The target is single-stranded DNA-binding protein from Actinomycetes.

Target sequence: MRNELPLTVIGNLVDDPELRFTSAGVPVARFTVASTPRVFDRDSNAWRDGEPTFMDCSAWRQLAENLAGSVSKGSRVVVAGRLRTDRWETPEGEKRSRMVLDVDDVGASMTFATVTITRTTRPVPSRETAPDDPWATASPVRPAEAVGGAEALAGEPPF

Starting binder: PDIFSMDPKDLKYYFQENPELSEAAMKEINARFASGEYSDEEQDKLLRIWMYVSPIYRIWKYLNQ

In silico complex, binder last:
């Protein structure tokens, strides 16, 4: 069922993202963003920091690995995701809730910083020497025969 | 506390009511992750425990620095 609550949070990481893996090898990163509003203080006739709001964030898969390697404690980020609320009752019958942001994307805030972008890459392709014959069907494939176990696999099913 | 025997819902409640105790819990959780001595089931259980406790610890640590 699609009944999602989209939310964008801008703020600073309270600590380094923590990256862990499920038994299936799926990455998950958890981090908390402190979003601190600026409020006008009439007594001092100046702006000051208000009380921070903390957003617990959860990111999965490649995004989790990328962000854990890119941002750290104090980094200012823009986080887009879908807000989810967990609710429960205490043994005393009091109602409790906690919000978690299921992250769709994270970007570095550039209000106070510059960034350098490094693209993630798939496994590095083999480097061949300069093209010896631009029309050769010399396959960009590593020697087709070098799929080593091809003969051991019988290449084609025995039927 | 024996966090590994607690029902996950009780973990949330316990550490929300006792956030100062989350530091010791995080030390134990991180030690178990570092050991690598766990089955697949134990790894996923440890991960769920970590997901419940770590945000409480991060906020508590930030507020008490």
């Amino acid at each position: 069922m699609r009944n999602e609550l989209p939310l964008t949070v801008i703020g600073n990481l309270v600590d380094d993202p923590e990256l862990r893996f499920t038994s299936a090898g799926v990455p998950v990163a958890r981090f908390t963003v402190a979003s601190t509003p600026r409020v006008f203080d009439r007594d001092s006739n100046a702006w000051r920091d208000g009380e921070p709001t903390f957003m617990d964030c959860s990111a999965w898969r490649q995004l989790a690995e990328n962000l854990a390697g890119s941002v750290s404690k104090g980094s200012r980020v823009v986080v887009a995701g879908r807000l989810r609320t967990d609710r429960w009752e205490t043994p005393e019958g009091e109602k409790r809730s906690r919000m978690v942001l299921d992250v769709d994307d994270v970007g570095a805030s550039m209000t106070f910083a510059t960034v350098t972008i490094t693209r993630t890459t798939r496994p590095v392709p083999s480097r061949e020497t300069a093209p010896d014959d631009p029309w050769a069907t010399a396959s960009p494939v590593r020697p087709a025969e070098a799929v080593g176990g091809a003969e051991a696999l019988a290449g084609e099913p025995p039927f | 506390p024996d966090i590994f025997s607690m029902d996950p819902k009780d973990l949330k409640y316990y550490f929300q009511e006792n956030p100062e105790l989350s530091e010791a819990a995080m030390k134990e959780i991180n030690a178990r992750f570092a050991s690598g001595e766990y089955s697949d089931e134990e790894q996923d259980k440890l991960l769920r425990i970590w997901m419940y406790v770590s945000p409480i610890y991060r906020i508590w640590k930030y507020l008490n620095q």

All structures and binding effects here are computed estimates that experiments would have to confirm.

Are the binder changes Y52H and Y62N likely to improve, impair or maintain binding? Y52 grazes target R98, and Y62 rests on target V14 and F54.

They likely impair it severely, so the starting binder remains the working design. No reliable bound arrangement emerges. Asparagine may cover the greasy V14/F54 patch poorly, though the histidine could share the blame.

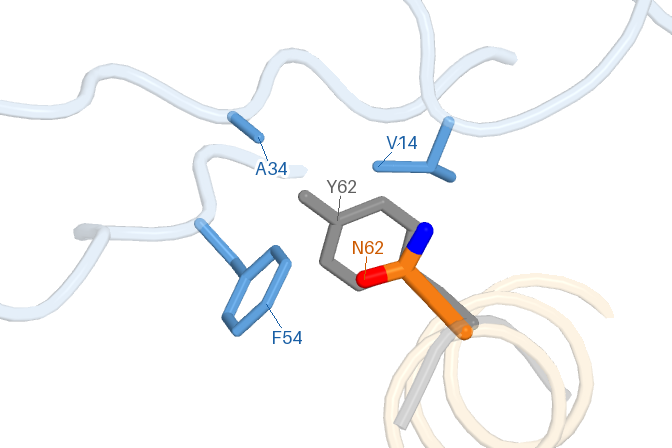
Y62N is overlaid on the earlier pose near target V14 and F54, with the old side chain gray, the new one orange and target residues blue. Throughout, dashed lines are the polar contacts of just the one model drawn; the text counts only contacts that most of the models share.

How do M51I, S54A and I59R rate: helpful, harmful or neutral? M51 touches target R30 and W60, S54 hydrogen-bonds to target E18, and I59 lies against target T32 and F54.

They are predicted to hurt badly and are dropped. The binder finds no convincing placement. A charge at the nonpolar 59 site and a branched residue replacing flexible methionine are both plausible causes.

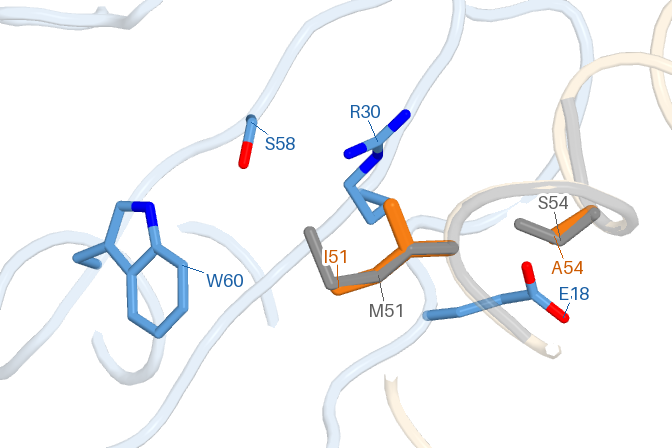
M51I and S54A are overlaid on the earlier pose near target E18, R30 and W60.

Would Y13L, W50R and S54M leave this binder worse at holding the target, or better? Y13 contacts target T90, P91 and E92. W50 lies across target E18, R20, V28 and R30, and both it and S54 hydrogen-bond to E18.

Much worse, by prediction, and the working design stands. The pose is uncertain. Trading a broad ring for a positive charge between two target arginines looks costly, but this step cannot separate the changes.

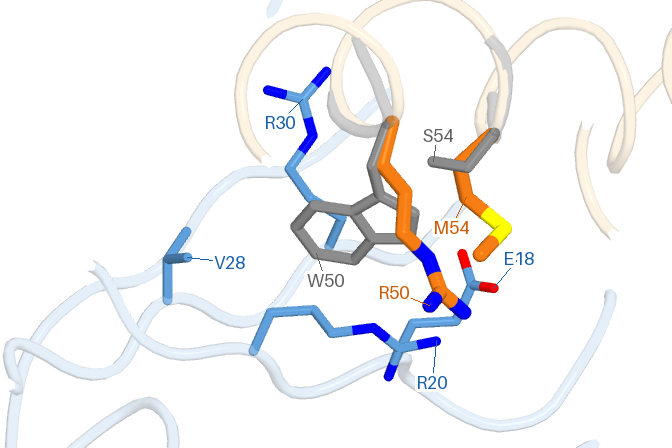
W50R and S54M are overlaid on the earlier pose among target E18, R20, V28 and R30.

Could you say whether E17H and Q43R weaken or strengthen the grip? E17 forms a salt bridge with target R96. Q43 hydrogen-bonds to the backbone of target F21 and T22 and nestles against T22 and S23.

The modelled grip weakens, so neither is kept. H17 has just a hydrogen bond to R96, and R43 retains only the F21 bond. Glutamine's amide probably fits this strand edge better than a long arginine.

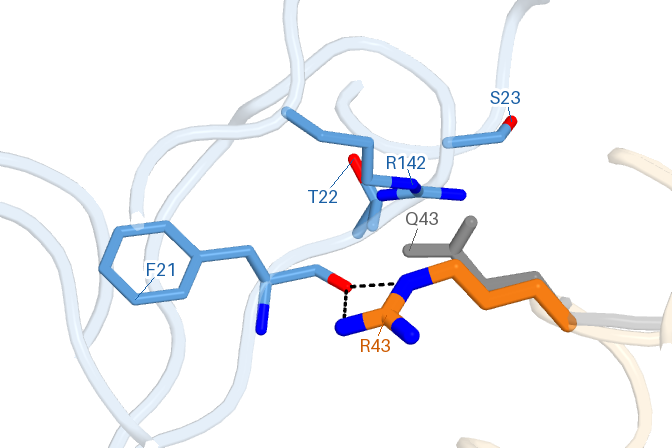
Q43R is shown near target F21, T22 and S23, with the old binder overlaid on the new pose.

What is the estimate for D44I with Y62W? D44 hydrogen-bonds to the side chain and backbone of target S23, while Y62 covers target V14 and F54.

Binding is likely much impaired, and the pair is discarded. No dependable pose appears. Isoleucine's side chain cannot hydrogen-bond, and tryptophan may be too bulky for the tyrosine's site.

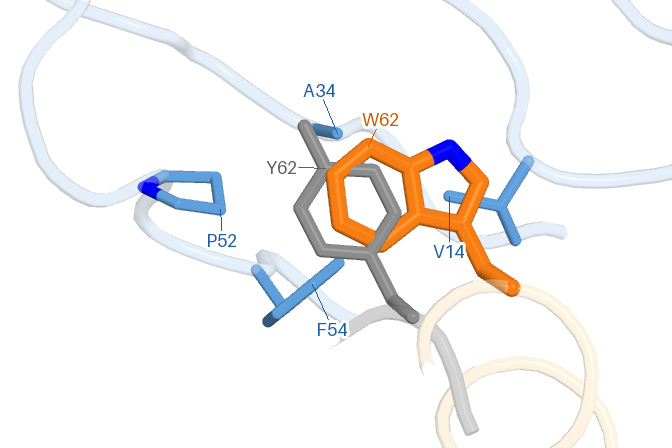
Y62W is shown beside target V14, A34 and F54.

Do F33Y, D40A and R48Q help, hurt or do neither? F33 leans on target R20, D40 touches target S23, and R48 has no lasting partner.

They help in the prediction, and all three enter the working design. Y33 keeps R20 and adds a hydrogen bond to the target F21 backbone. A40 only brushes S23, and Q48 has no steady contact. The new bond or the removal of two charges could be responsible.

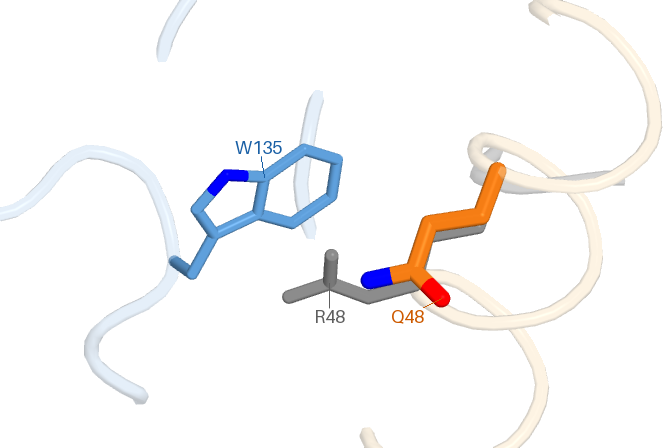
R48Q is shown near target W135.

Suppose Q48M, Y52R and S54T are made: does the binder fare better or worse? Q48 has no steady partner, Y52's backbone hydrogen-bonds to target R98, and S54 now just grazes target E18.

Predicted binding is far worse, so none stays. M48 and R52 reach F159 and E156 in the target's tail, while T54 holds nothing. Binder D44 and L47 lose target W135, and binder R58 loses its packing on target R30 but bonds to the target D16 backbone. The tail contacts seem poor compensation.

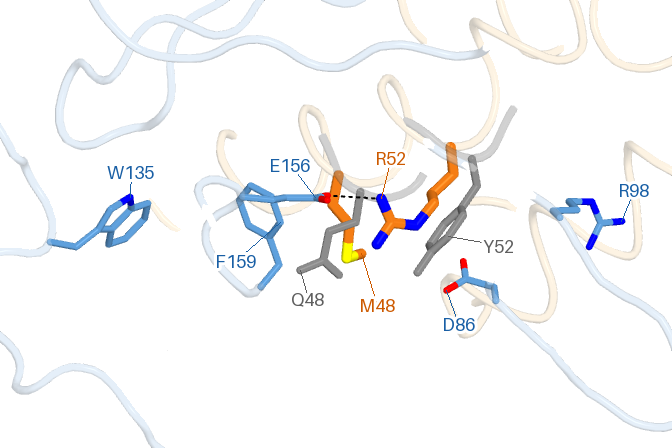
Y52R and Q48M are shown with target R98, W135, E156 and F159.

Would you expect Y33F and R58Y to loosen or tighten the hold? Y33 contacts target R20 and F21. R58 makes salt bridges with target E18 and D56, hydrogen-bonds to T32, and packs against V14, D15, R30 and F31.

The computed hold loosens, and both are set aside. F33 lacks the F21 bond, Y58 reaches only D15 and E18, and binder D44 and L47 again lose target W135. A neutral ring probably cannot replace a positive charge bridging two acids.

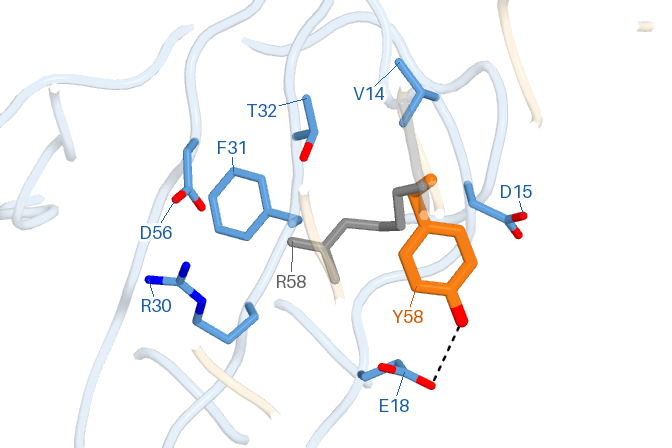
R58Y is shown among target D15, E18, R30, T32 and D56.

Should Y33L, L47I and L63I improve, impair or maintain binding? Y33 meets target R20 and F21, L47 sits against target R20, T22, V28 and W135, and L63 touches target F54.

They likely maintain it, and the working design is unchanged. L33 scarcely reaches R20, I47 rests on R20, F21 and W135, and I63 keeps F54. The isoleucines preserve nonpolar packing, and Y33's hydrogen bond appears dispensable here.

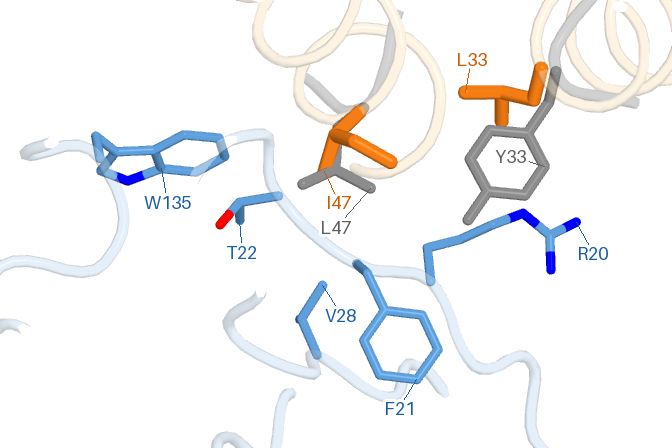
L47I and Y33L are shown near target R20, F21 and W135.

How would you rate L47W with K61Y? L47 occupies the space by target R20, T22, V28 and W135, and K61 forms a salt bridge with target D15.

The pair is predicted to hurt greatly and is left out. No trustworthy complex forms in the model. Tryptophan may overfill the space, and tyrosine gives up the charge pairing.

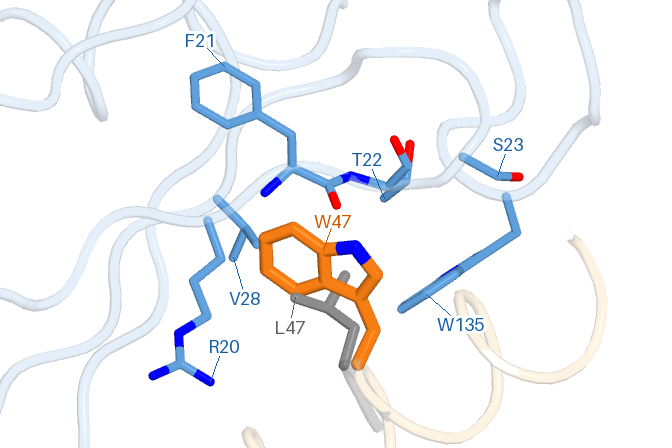
L47W is overlaid on the earlier pose among target R20, T22, V28 and W135.

Hypothetically, would A40I and Y52W make a better or worse binder? A40 skims target S23, and Y52 bonds through its backbone to target R98.

A worse one, the model suggests, so neither is adopted. I40 gains target A138 and P140, while W52 keeps the backbone bond and packs on target D86 and R98. These added contacts do not explain the decline.

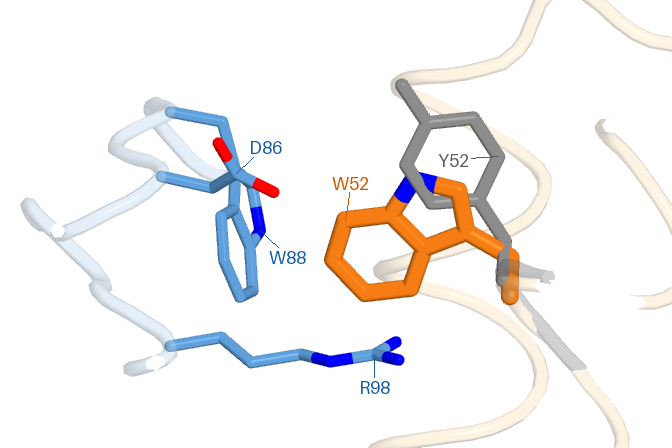
Y52W is shown beside target D86, W88 and R98.

Can you advise whether E17D and Y33W strengthen or weaken the grip? E17 now hardly reaches target R96, and Y33 lies on target R20 and bonds to the F21 backbone.

The expected grip weakens, and the working design stays. D17 forms a salt bridge with R96, and W33 keeps R20 without the F21 bond. Since leucine also lacks that bond, tryptophan's bulk or the change at 17 is a likelier cause.

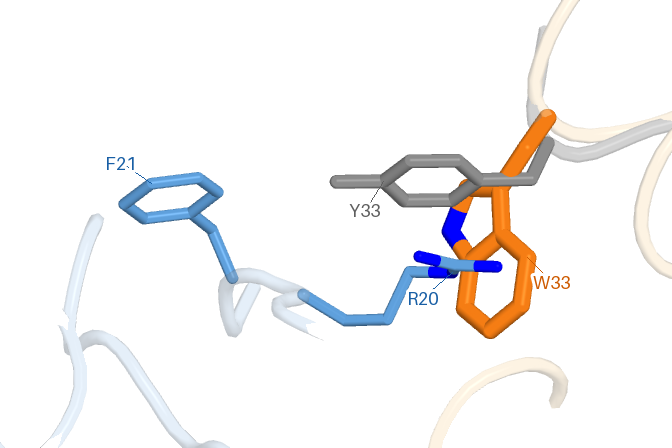
Y33W is shown with target R20 and F21.

What do you estimate Q16E and Y33F do to binding? Q16 rests on target W88, and Y33 contacts target R20 and F21.

They likely leave it about the same and are not carried forward. E16 keeps W88 and adds a salt bridge to target R98, F33 keeps only R20, and binder Q65 bonds to target K73. Gains and losses may cancel, or each may matter little.

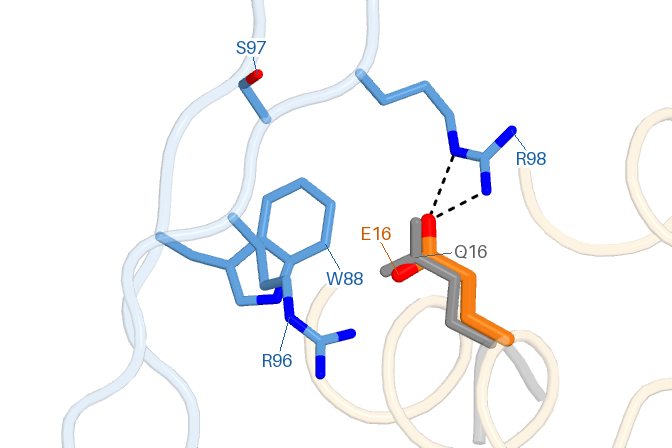
Q16E is shown near target W88, R96 and R98.

Are K9R and L47V a help, a hindrance or neutral? K9 brushes target W88, while L47 touches target R20, T22, V28 and W135.

They are a predicted help, and both join the working design. R9 packs on W88 and forms a salt bridge with target D86, as binder K12 lets go of both. V47 keeps only W135. Binder D10 bonds to W88, binder Y13 shifts from target T90 to R96, and binder Y52 packs on target R98. A better seating of the first helix may explain the gain, though neither change is tested alone.

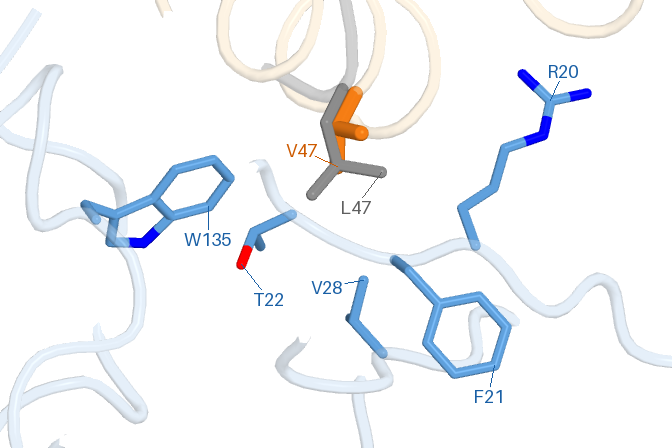
L47V is shown among target R20, T22, V28 and W135.

With K12G and A40P, would the binder hold the target better or worse? K12 now lies against target R98, a like charge, and A40 lightly touches target S23 and T137.

Better, as computed, and both are carried forward. G12 has no steady contact, P40 keeps the same light touches, and binder S54 loses its bond to target E18. Removing charge repulsion may help, or proline may steady the start of the third helix.

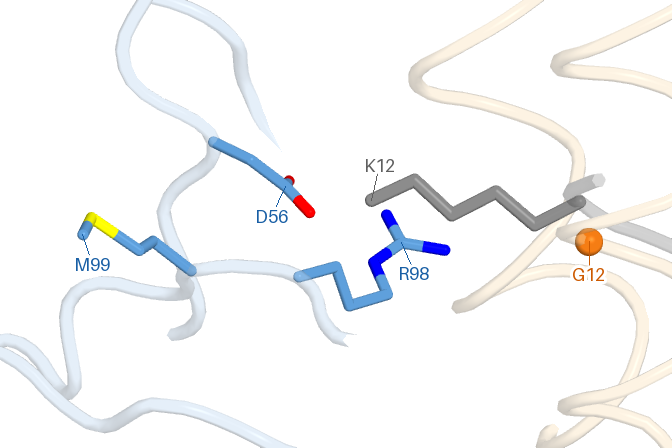
K12G is shown near target D56, R98 and M99.

Do you think K27R and Y38N weaken or strengthen the grip? Neither K27, in the second helix, nor Y38, in a loop, has a steady target contact.

Neither: the predicted grip is essentially unchanged, as is the working design. The new side chains also lack partners, which probably explains this, although binder D10 gains a salt bridge with target R96.

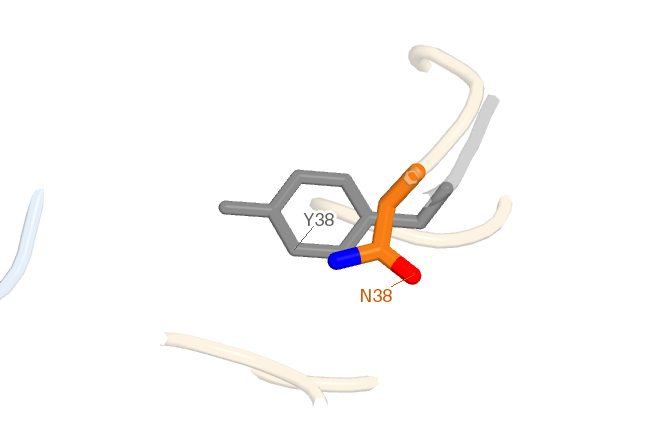
Y38N is shown with no target residue close enough to draw.

Is binding likely improved, impaired or maintained by Y33F and D44S? Y33 contacts target R20 and F21. D44 hydrogen-bonds to target S23 and packs against it and W135.

It is likely impaired sharply, and both are dropped. F33 keeps R20, but S44 has no steady contact. Binder Q48 loses target W135, while binder S54 regains target E18. Because Y33F was tolerated alongside Q16E, serine's shorter reach at 44 is the likelier cause.

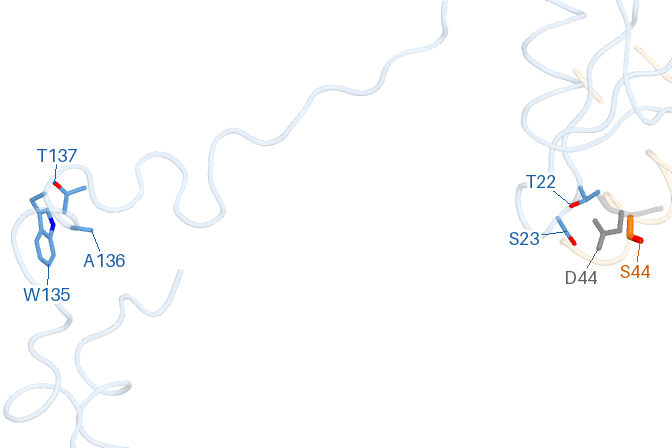
D44S is shown near target T22, S23 and W135.

The best design overall carries K9R, K12G, F33Y, D40P, L47V and R48Q, and is predicted to bind far better than the starting binder.

Final sequence: PDIFSMDPRDLGYYFQENPELSEAAMKEINARYASGEYSPEEQDKLVQIWMYVSPIYRIWKYLNQ

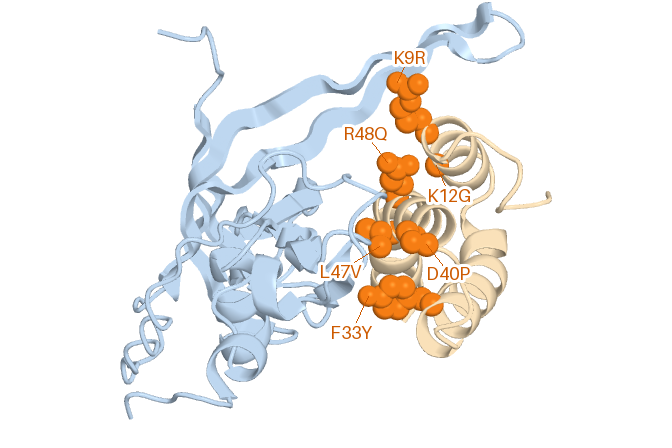
The final complex shows the target in pale blue and the binder in pale orange, with side chains that differ from the start as orange spheres.

So what does this target want? The predictions favor a binder whose third helix carries the interface, although the grouped changes leave each residue's share uncertain. Polar Q43 and D44 hydrogen-bond along target F21 to S23, and positive R58 and K61 meet target E18, D56 and D15. Aromatic W50 spans target E18, R20, V28 and R30. Nonpolar M51 covers target V28, W60 and W135, while I59, Y62 and L63 gather around target F54. Position 47 suits a modest aliphatic side chain against target W135.

The favored supporting residues are R9 and D10 at target W88, Y52 by target D86 and R98, and Y33 on target R20, where phenylalanine or leucine also seems tolerable. The predictions argue against shortening D44, neutralizing R58, replacing W50 or I59 with arginine, and putting tryptophan at 33, 47, 52 or 62. They also suggest keeping serine at 54 and avoiding a positive charge at 12 beside target R98.